Shaping an antibody against a sulfur carrier protein

A glycine at the very tip of the chain was the most distinctive residue of the site, ending the Gly-Gly tail of the target, the molybdopterin synthase sulfur carrier subunit from Gammaproteobacteria. The binder was an antibody Fv, numbered here sequentially along each chain. Every structure was modeled and every verdict on binding was a prediction, not a measurement.

Target sequence: MEIQFYGVLQEVAGKRSTSFPLEEPTALVEVLERLQEQLPGLAAHMPRLACAIDDEIVPRTHTIEPGATLALLPPVSGG

Starting design: VH: EVQLVESGGGLVQPGGSLRLSCAASGFTFSDYSMNWVRQAPGKGLEWVSYIDDITGSTYYADSVKGRFTISRDNAKNSLYLQMNSLRAEDTAVYYCARAEHYIDDDGPAIIYDYWGQGTLVTVSS VL: DIVMTQSPLSLPVTPGEPASISCRSSQSLQYFPGIYTLDWYLQKPGQSPQLLIYLASNRLSGVPDRFSGSGSGTDFTLKISRVEAEDVGVYYCMQDLGRMTFGQGTRLEIK

Backbone model:
């Protein structure tokens, strides 16, 4: 699957997107936990993120398929 | 109940300085980014400055950059605006506004759901 | 900075009639497909601004359903289906995709 970083998360991750291998359908909350282990800087932003799968906003209890695209959307603030 | 109370406004001569304060209560102040927004008499709203709660980064409108400094003291639940080299065009009511991070089915937002009642700054000879 | 242009600047309305306020931005306010960082505020006489609509079309909790927002890209509209006396004040659109900027304001008055 692919993870896309929006807004401030691009600076936190150092990139616009990353490949995130999944072998089976996985709860989004578990994907986020594993991603935080790789990118500890996400922890401060995590309570404020919306998640979109294939351009649709989804709750964190949603199951993500191995081939999907996950967008991580922090609130936008002008600055 | 969420409250924001501005103070420190008054009459000052051009070139002078003032320090505005915004006292916050009813919420965990350190969890929120904060803004100063001003309104000249009979005019519209103008954003002045922003301070990020996570990074501490500060941002300024071009009209005040280099003259105004936003800061916060989380231990005192207070936001500040140090205004130096004041000009007649800085005459306005100054509001502090809380940035609420709001997520629902419609997406992520920052909303400015609580504003103080404002403090008047008058810059005049 | 992103320039926000409102029209009309003055809007006299008969009570019970609809009202419509336009806001145009100098560049697209799209953050993500279907998400536009455009908010509407009302400042009633002698009061601080209050939020009505966020992300172009979402009413804040407690805002009457006679208020609705719509639009996309650079063109946005606030509608009031039936104006009431308590709706008097100045309406501002605001964007925060970039540095926060406001429209000039639309003064809604009862005629």
């Amino acid at each position: 699957m692919e993870i896309q970083f929006y807004g401030v998360l691009q600076e936190v991750a150092g990139k616009r997107s990353t490949s995130f291998p999944l072998e089976e359908p996985t709860a989004l909350v578990e994907v986020l936990e594993r991603l935080q282990e790789q990118l500890p800087g996400l922890a401060a932003h995590m309570p404020r993120l919306a998640c979109a799968i294939d351009d649709e906003i989804v709750p964190r209890t949603h199951t993500i398929e191995p081939g999907a695209t996950l967008a991580l959307l922090p609130p936008v603030s002008g600055g | 109940e969420v409250q924001l109370v501005e103070s420190g406004g008054g009459l000052v001569q051009p070139g002078g300085s003032l320090r505005l304060s915004c006292a916050a209560s009813g919420f965990t102040f350190s969890d929120y980014s904060m803004n100063w927004v001003r309104q000249a008499p009979g005019k519209g709203l103008e954003w002045v400055s922003y301070i990020d709660d996570i990074t501490g980064s500060t941002y300024y409108a071009d009209s005040v950059k280099g003259r105004f400094t936003i800061s916060r003291d989380n231990a005192k639940n207070s936001l500040y605006l140090q205004m130096n080299s004041l000009r007649a065009e800085d005459t306005a009511v100054y509001y502090c506004a809380r940035a609420e991070h709001y997520i629902d089915d419609d997406g992520p937002a920052i909303i400015y759901d609580y504003w103080g009642q404002g403090t008047l700054v008058t810059v005049s000879s | 900075d992103i320039v926000m242009t409102q029209s009309p600047l003055s809007l006299p309305v008969t009570p019970g009639e609809p009202a419509s306020i336009s806001c145009r931005s100098s560049q697209s306010l799209q953050y993500f497909p279907g998400i536009y960082t455009l908010d509407w505020y009302l400042q009633k006489p002698g009061q601080s601004p209050q939020l009505l609509i966020y992300l172009a079309s979402n009413r804040l909790s407690g805002v009457p359903d006679r208020f609705s927002g719509s639009g996309s890209g650079t063109d946005f509209t606030l509608k009031i289906s039936r104006v009431e006396a308590e709706d008097v004040g100045v309406y501002y659109c605001m964007q925060d995709l970039g540095r926060m900027t406001f429209g000039q304001g639309t003064r809604l008055e009862i005629k």

In the starting model, VH surrounded target R48, VL lay across a strand surface containing target Y6, A52, A71 and L73, and both chains met the tail, P74 to G79. Below, binder residues carry VH or VL, and all others belong to the target. Each mutant was made from, and compared with, the parent sequence, meaning the best design so far.

As a result of VH I54Q + VL Y31W, predicted affinity decreased. VH I54 had rested against A44, H45 and R48, while VL Y31 had touched L73 and V76 and hydrogen-bonded to the P74 backbone. The mutant could not be placed reliably, so loss of the tyrosine hydroxyl was only one possible cause.

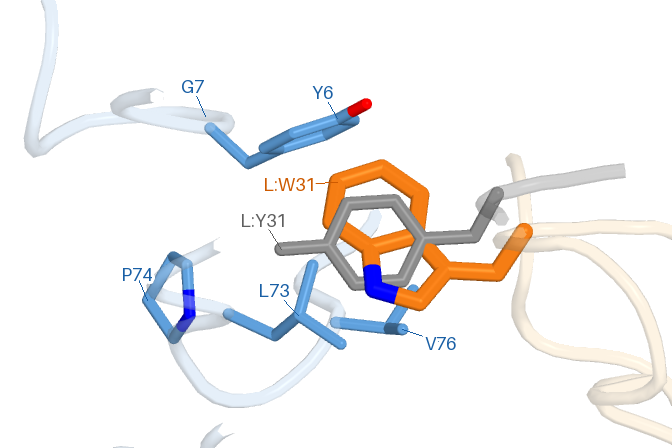
VL Y31W near target L73, P74 and V76, with the old side chain gray, the new one orange and target residues blue. Dashes in these pictures mark polar contacts in a single prediction; the discussion ignores those that don't recur across predictions.

The predicted affinity class for VH I103F + VL Y31P + VL F32Y was severely compromised, and no dependable pose emerged. The original residues had covered R48 to A50, the strand surface and the start of the tail. Proline could not supply the hydrogen bond to P74, although no single mutation could be blamed.

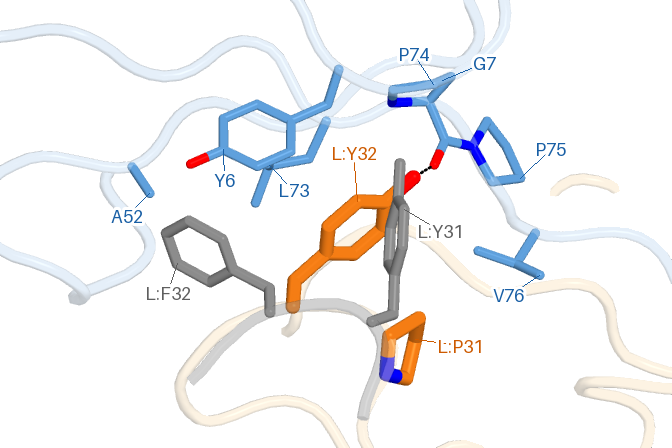
VL F32Y and VL Y31P beside target Y6, A52, L73 and P74.

The mutant VH D53Q + VH I110Y + VL M100L was predicted to bind on par with the parent sequence, which was retained. VH Q53 gave up the salt bridge to R48, VH Y110 still lay along P75 to S77, and VL L100 settled against G78. Gains in packing may have offset the lost charge pair.

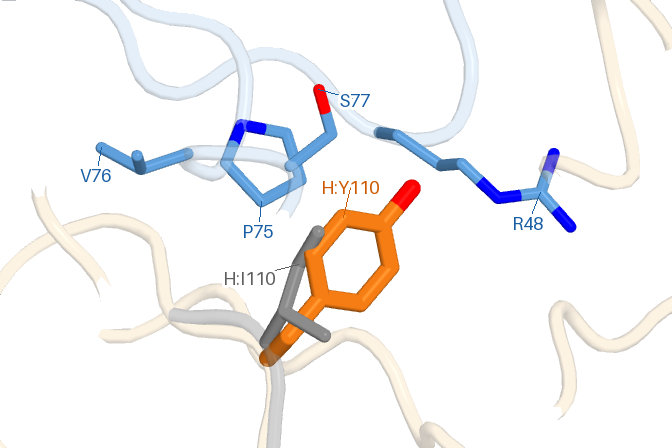
VH I110Y alongside target P75, V76 and S77.

Introduced into this binder, VH I110T + VL M100R was an improvement for predicted binding and became the parent sequence. VH T110 exchanged packing along P75 to S77 for a hydrogen bond to the V76 backbone. VL R100 bonded to the S77 backbone, where methionine had only grazed G78. An extended tail exposes its peptide groups, which plausibly favored these polar partners.

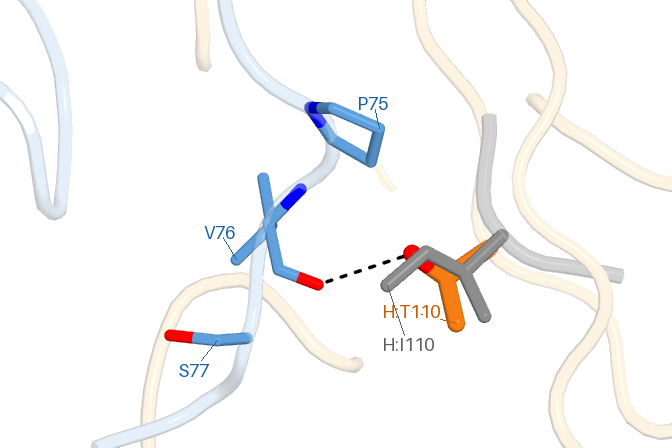
VH I110T alongside target P75, V76 and S77.

As a result of VL Y31S + VL I35G, computed affinity fell sharply, leaving no trustworthy pose. VL Y31 had contacted Y6, L73 and V76 and bonded to P74, and VL I35 had leaned on I57. The much smaller replacements probably could not reach these partners.

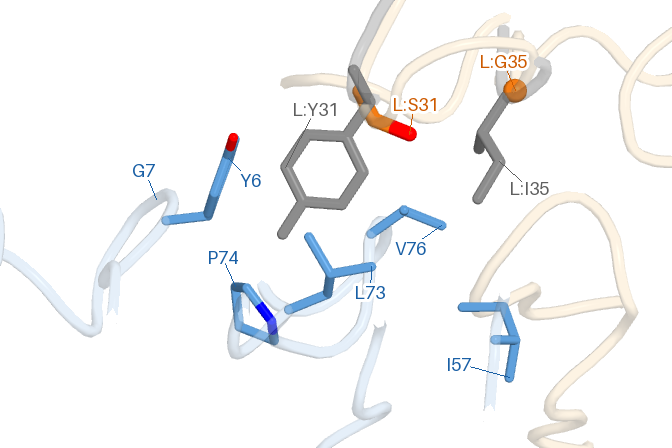
VL Y31S and VL I35G with target Y6, I57, L73, P74 and V76.

Predicted affinity for VH I54H + VL L97V was compromised. VH H54 kept A44 but lost H45 and R48, whereas VL position 97 merely brushed V76 before and after. The flat, polar imidazole may have fitted this helical edge less well than isoleucine.

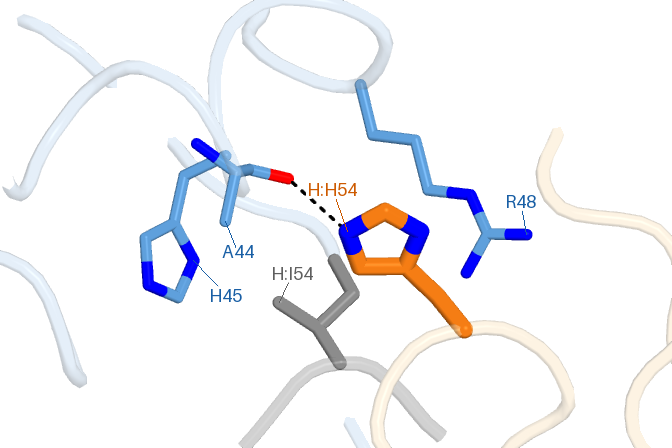
VH I54H facing target A44, H45 and R48.

The mutant VH I54L + VH H101N + VL T37R was expected to bind about as well as the parent sequence and was not adopted. VH L54 retained only R48, VH N101 preserved contact with R48 and P75, and VL R37 gained a hydrogen bond to the P75 backbone. New bonding along the tail may have balanced the lost helix contacts.

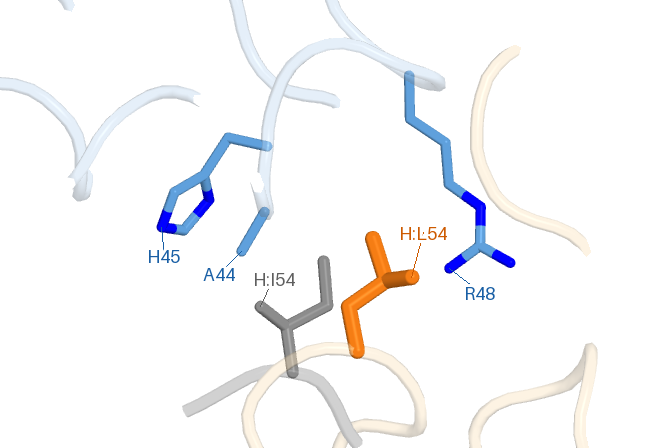
VH I54L facing target A44, H45 and R48.

Introduced together, VH G107E + VL F32L was a major setback for predicted binding, and the pose became uncertain. VL F32 had spread across Y6, A52, D55, A71 and L73, while VH G107 had skimmed A50 and I57. Either removing the ring or placing a charge beside nonpolar residues could have been responsible.

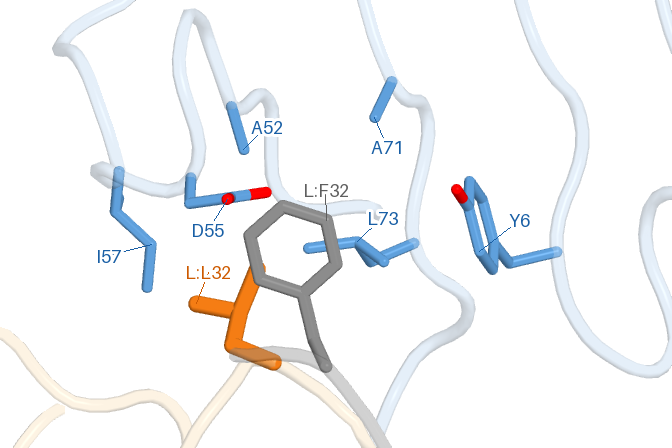
VL F32L among target Y6, A52, D55, A71 and L73.

As a result of VH H101W + VH A109M, modeled affinity decreased. Histidine had touched R48 and P75, but VH W101 met P75 and V76 instead, and VH M109 lost alanine's faint contact with P75. The larger side chains apparently fitted this stretch of the loop poorly.

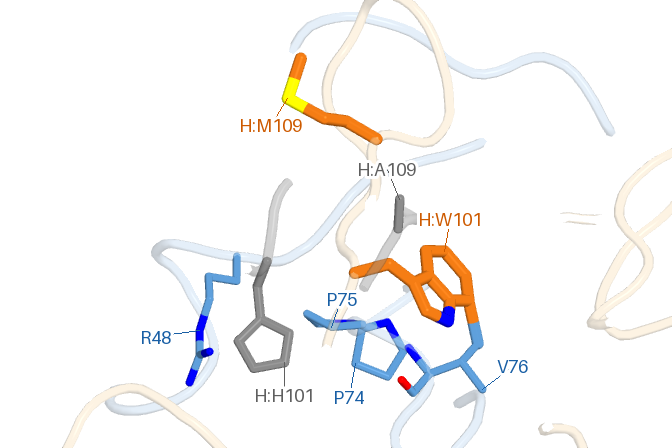
VH H101W and VH A109M near target R48, P75 and V76.

The predicted affinity class for VL F32Y + VL R99H improved, and both mutations were carried forward. VL Y32 kept all of phenylalanine's packing and added a hydrogen bond to the D55 backbone. VL H99 formed a main-chain hydrogen bond with G78, which arginine had scarcely touched. Either new bond could have contributed.

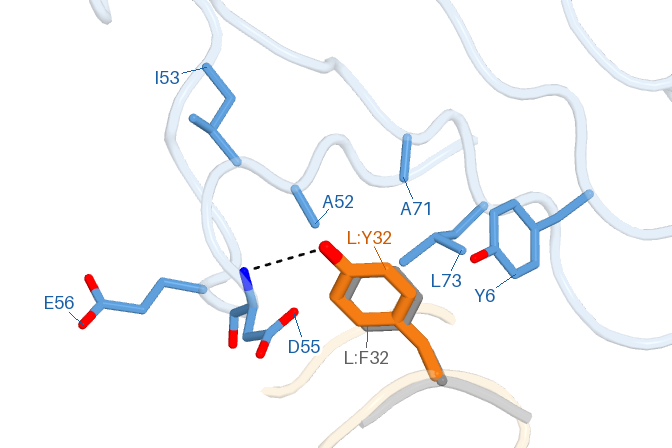
VL F32Y among target Y6, A52, D55, A71 and L73.

The mutant VH I103V + VL N58K + VL R100M was predicted to bind more tightly and became the parent sequence. VH V103 added A50 to its contacts with R48 and L49, suggesting that the shorter branch sat better. However, VL K58 made no persistent contact, and the hydrogen bonds from VL R100 to S77 and VL H99 to G78 disappeared, so contacts explained the gain only partly.

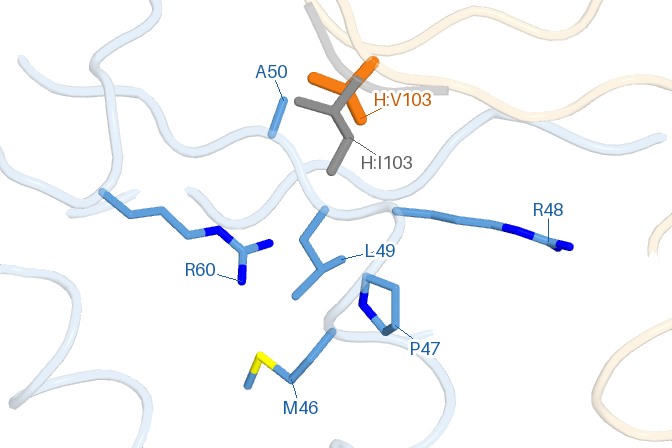
VH I103V beside target R48, L49 and A50.

Introduced into this binder, VH P108I + VL D96A was a setback for predicted binding. VH I108 covered A50, L73, P74 and P75 as proline had, and VL position 96 stayed marginal to V76 and S77. Nearby, VH V103 lost L49, perhaps because proline's rigid ring had helped shape their shared loop.

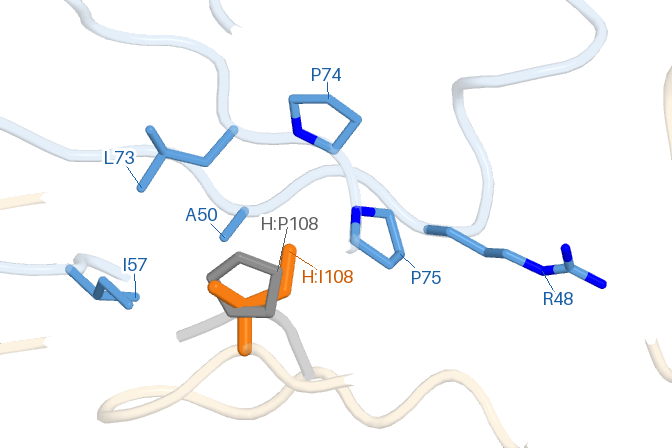
VH P108I against target A50, L73, P74 and P75.

As a result of VH Y50T + VH D105I, computed affinity increased, and the pair was kept. VH T50 surrendered tyrosine's packing on S77, while VH position 105 still only grazed I57. Elsewhere, VH W47 reached G79, VL H99 bonded to the G79 backbone and VL D96 met V76, although VH D31 lost its bond to R48. Removing a bulky ring may have let the tail settle between the chains.

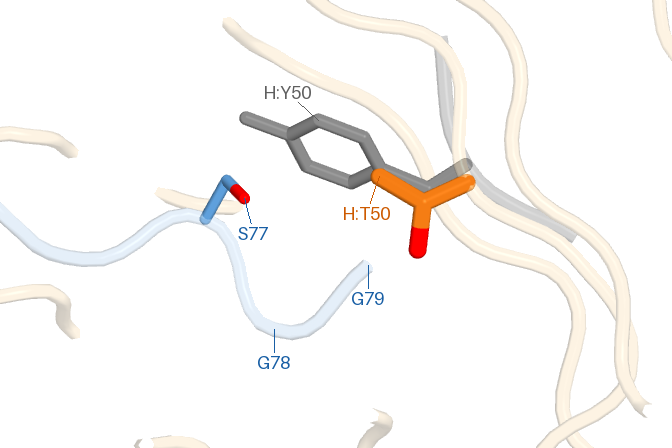
VH Y50T next to target S77, G78 and G79.

Predicted affinity for VH P108D + VH A109L was severely compromised, and the mutant found no reliable placement. VH P108 had nestled against A50, L73, P74 and P75, while VH A109 had lightly brushed P75. Burying a carboxylate on that nonpolar patch would probably be costly, and leucine may also have crowded the loop.

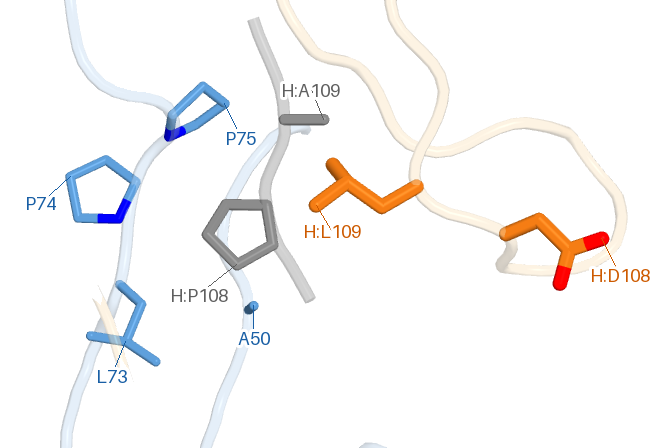
VH P108D and VH A109L, laid onto the parent's pose, with target A50, L73, P74 and P75.

The mutant VH Y59F + VH V103I was predicted to bind more loosely than the parent sequence. VH F59 still lay against G79, but VH I103 lacked valine's contact with P75, and VH I54 slipped from H45. This agreed with a preference for valine, without excluding a role for the missing hydroxyl.

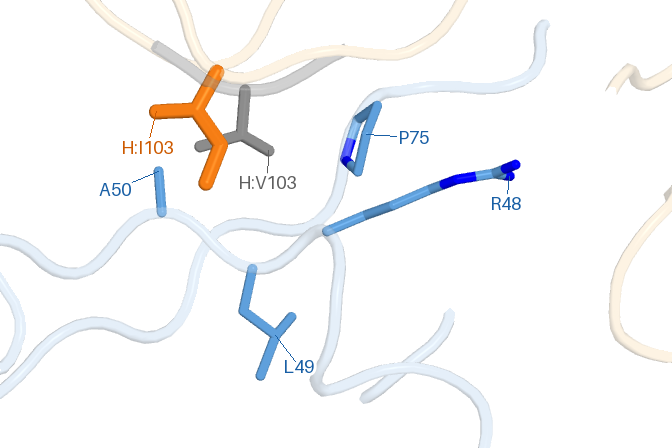
VH V103I beside target R48, L49, A50 and P75.

Introduced into this binder, VH T110N + VL Y32F was a setback for modeled binding. VH N110 preserved threonine's hydrogen bond to the V76 backbone, and VL F32 kept the ring's packing but lost the bond to D55. The tail also lost contacts with VH W47, VL H99 and VL M100, so either the absent hydroxyl or a shifted tail could have mattered.

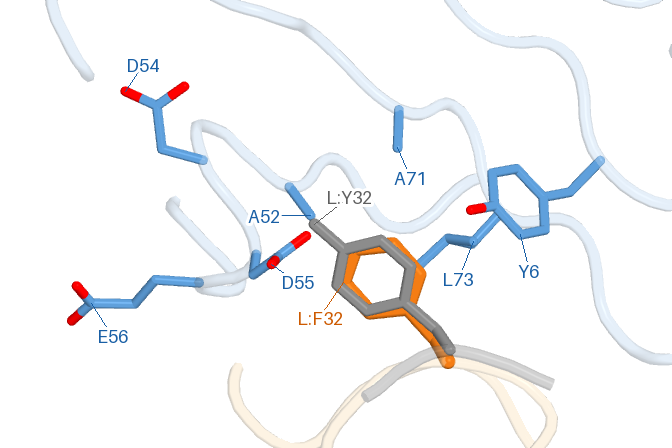
VL Y32F among target Y6, A52, D55, A71 and L73.

As a result of VH D53K + VL Y32R, predicted affinity dropped steeply, and no convincing pose remained. VH D53 had formed a salt bridge with R48, which lysine would be expected to repel. VL Y32 had covered the strand surface and bonded to the D55 backbone, and a flexible, charged arginine was probably a poor substitute for its flat ring.

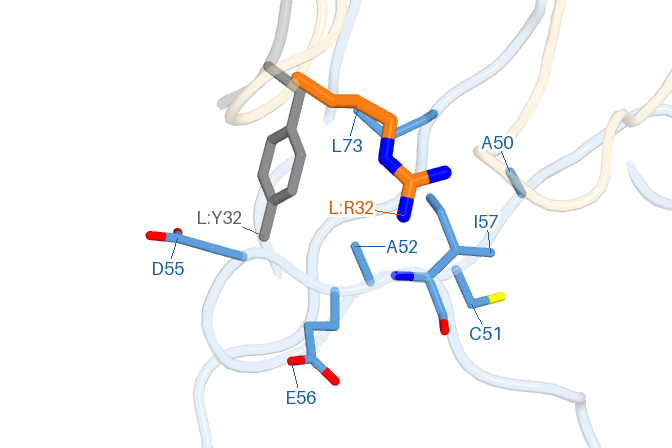
VL Y32R, laid onto the parent's pose, with target A52, D55, I57 and L73.

The best design overall was the parent sequence established by VH Y50T + VH D105I. It differed from the start by VH Y50T + VH I103V + VH D105I + VH I110T + VL F32Y + VL N58K + VL R99H, with VL position 100 back at methionine. Its interface was modeled with confidence, and its predicted binding was far better than that of the starting design.

Final design: VH: EVQLVESGGGLVQPGGSLRLSCAASGFTFSDYSMNWVRQAPGKGLEWVSTIDDITGSTYYADSVKGRFTISRDNAKNSLYLQMNSLRAEDTAVYYCARAEHYVDIDGPATIYDYWGQGTLVTVSS VL: DIVMTQSPLSLPVTPGEPASISCRSSQSLQYYPGIYTLDWYLQKPGQSPQLLIYLASKRLSGVPDRFSGSGSGTDFTLKISRVEAEDVGVYYCMQDLGHMTFGQGTRLEIK

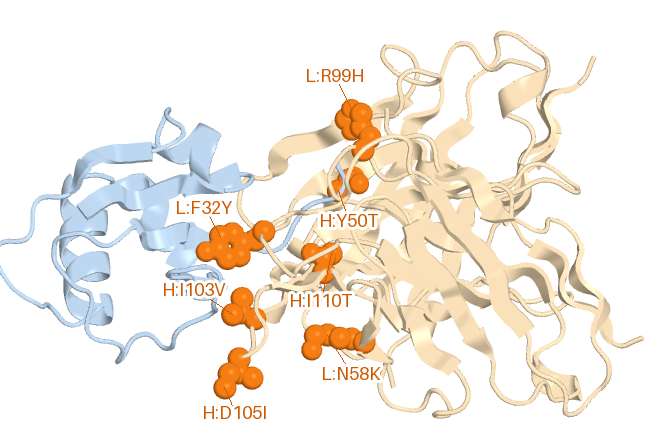
The whole final complex, with the target pale blue, the binder pale orange and side chains that differ from the start as orange spheres.

On the strand surface, the predictions favored two adjacent tyrosines, each combining ring packing with a hydrogen bond to the target backbone, VL Y31 to P74 and VL Y32 to D55. Around R48 they favored a branched nonpolar residue at VH 54, a moderately sized one at VH 101 and a compact valine at VH 103, with a rigid proline at VH 108 covering A50 and L73 to P75. Aspartate at VH 53 complemented the charge of R48, although one mutant lost that salt bridge at no net predicted cost.

Along the tail, the predictions favored partners for the exposed backbone, such as VH T110 and VL H99, and a small residue at VH 50, with VH W47 and VH Y59 against the terminal glycine. They disfavored mutants that replaced VL Y31, removed the ring at VL 32, put acidic residues at VH 107 or 108, reversed the charge at VH 53, or added bulk at VH 101, 103 or 109. Because mutations always came in groups, each of these preferences remained an inference.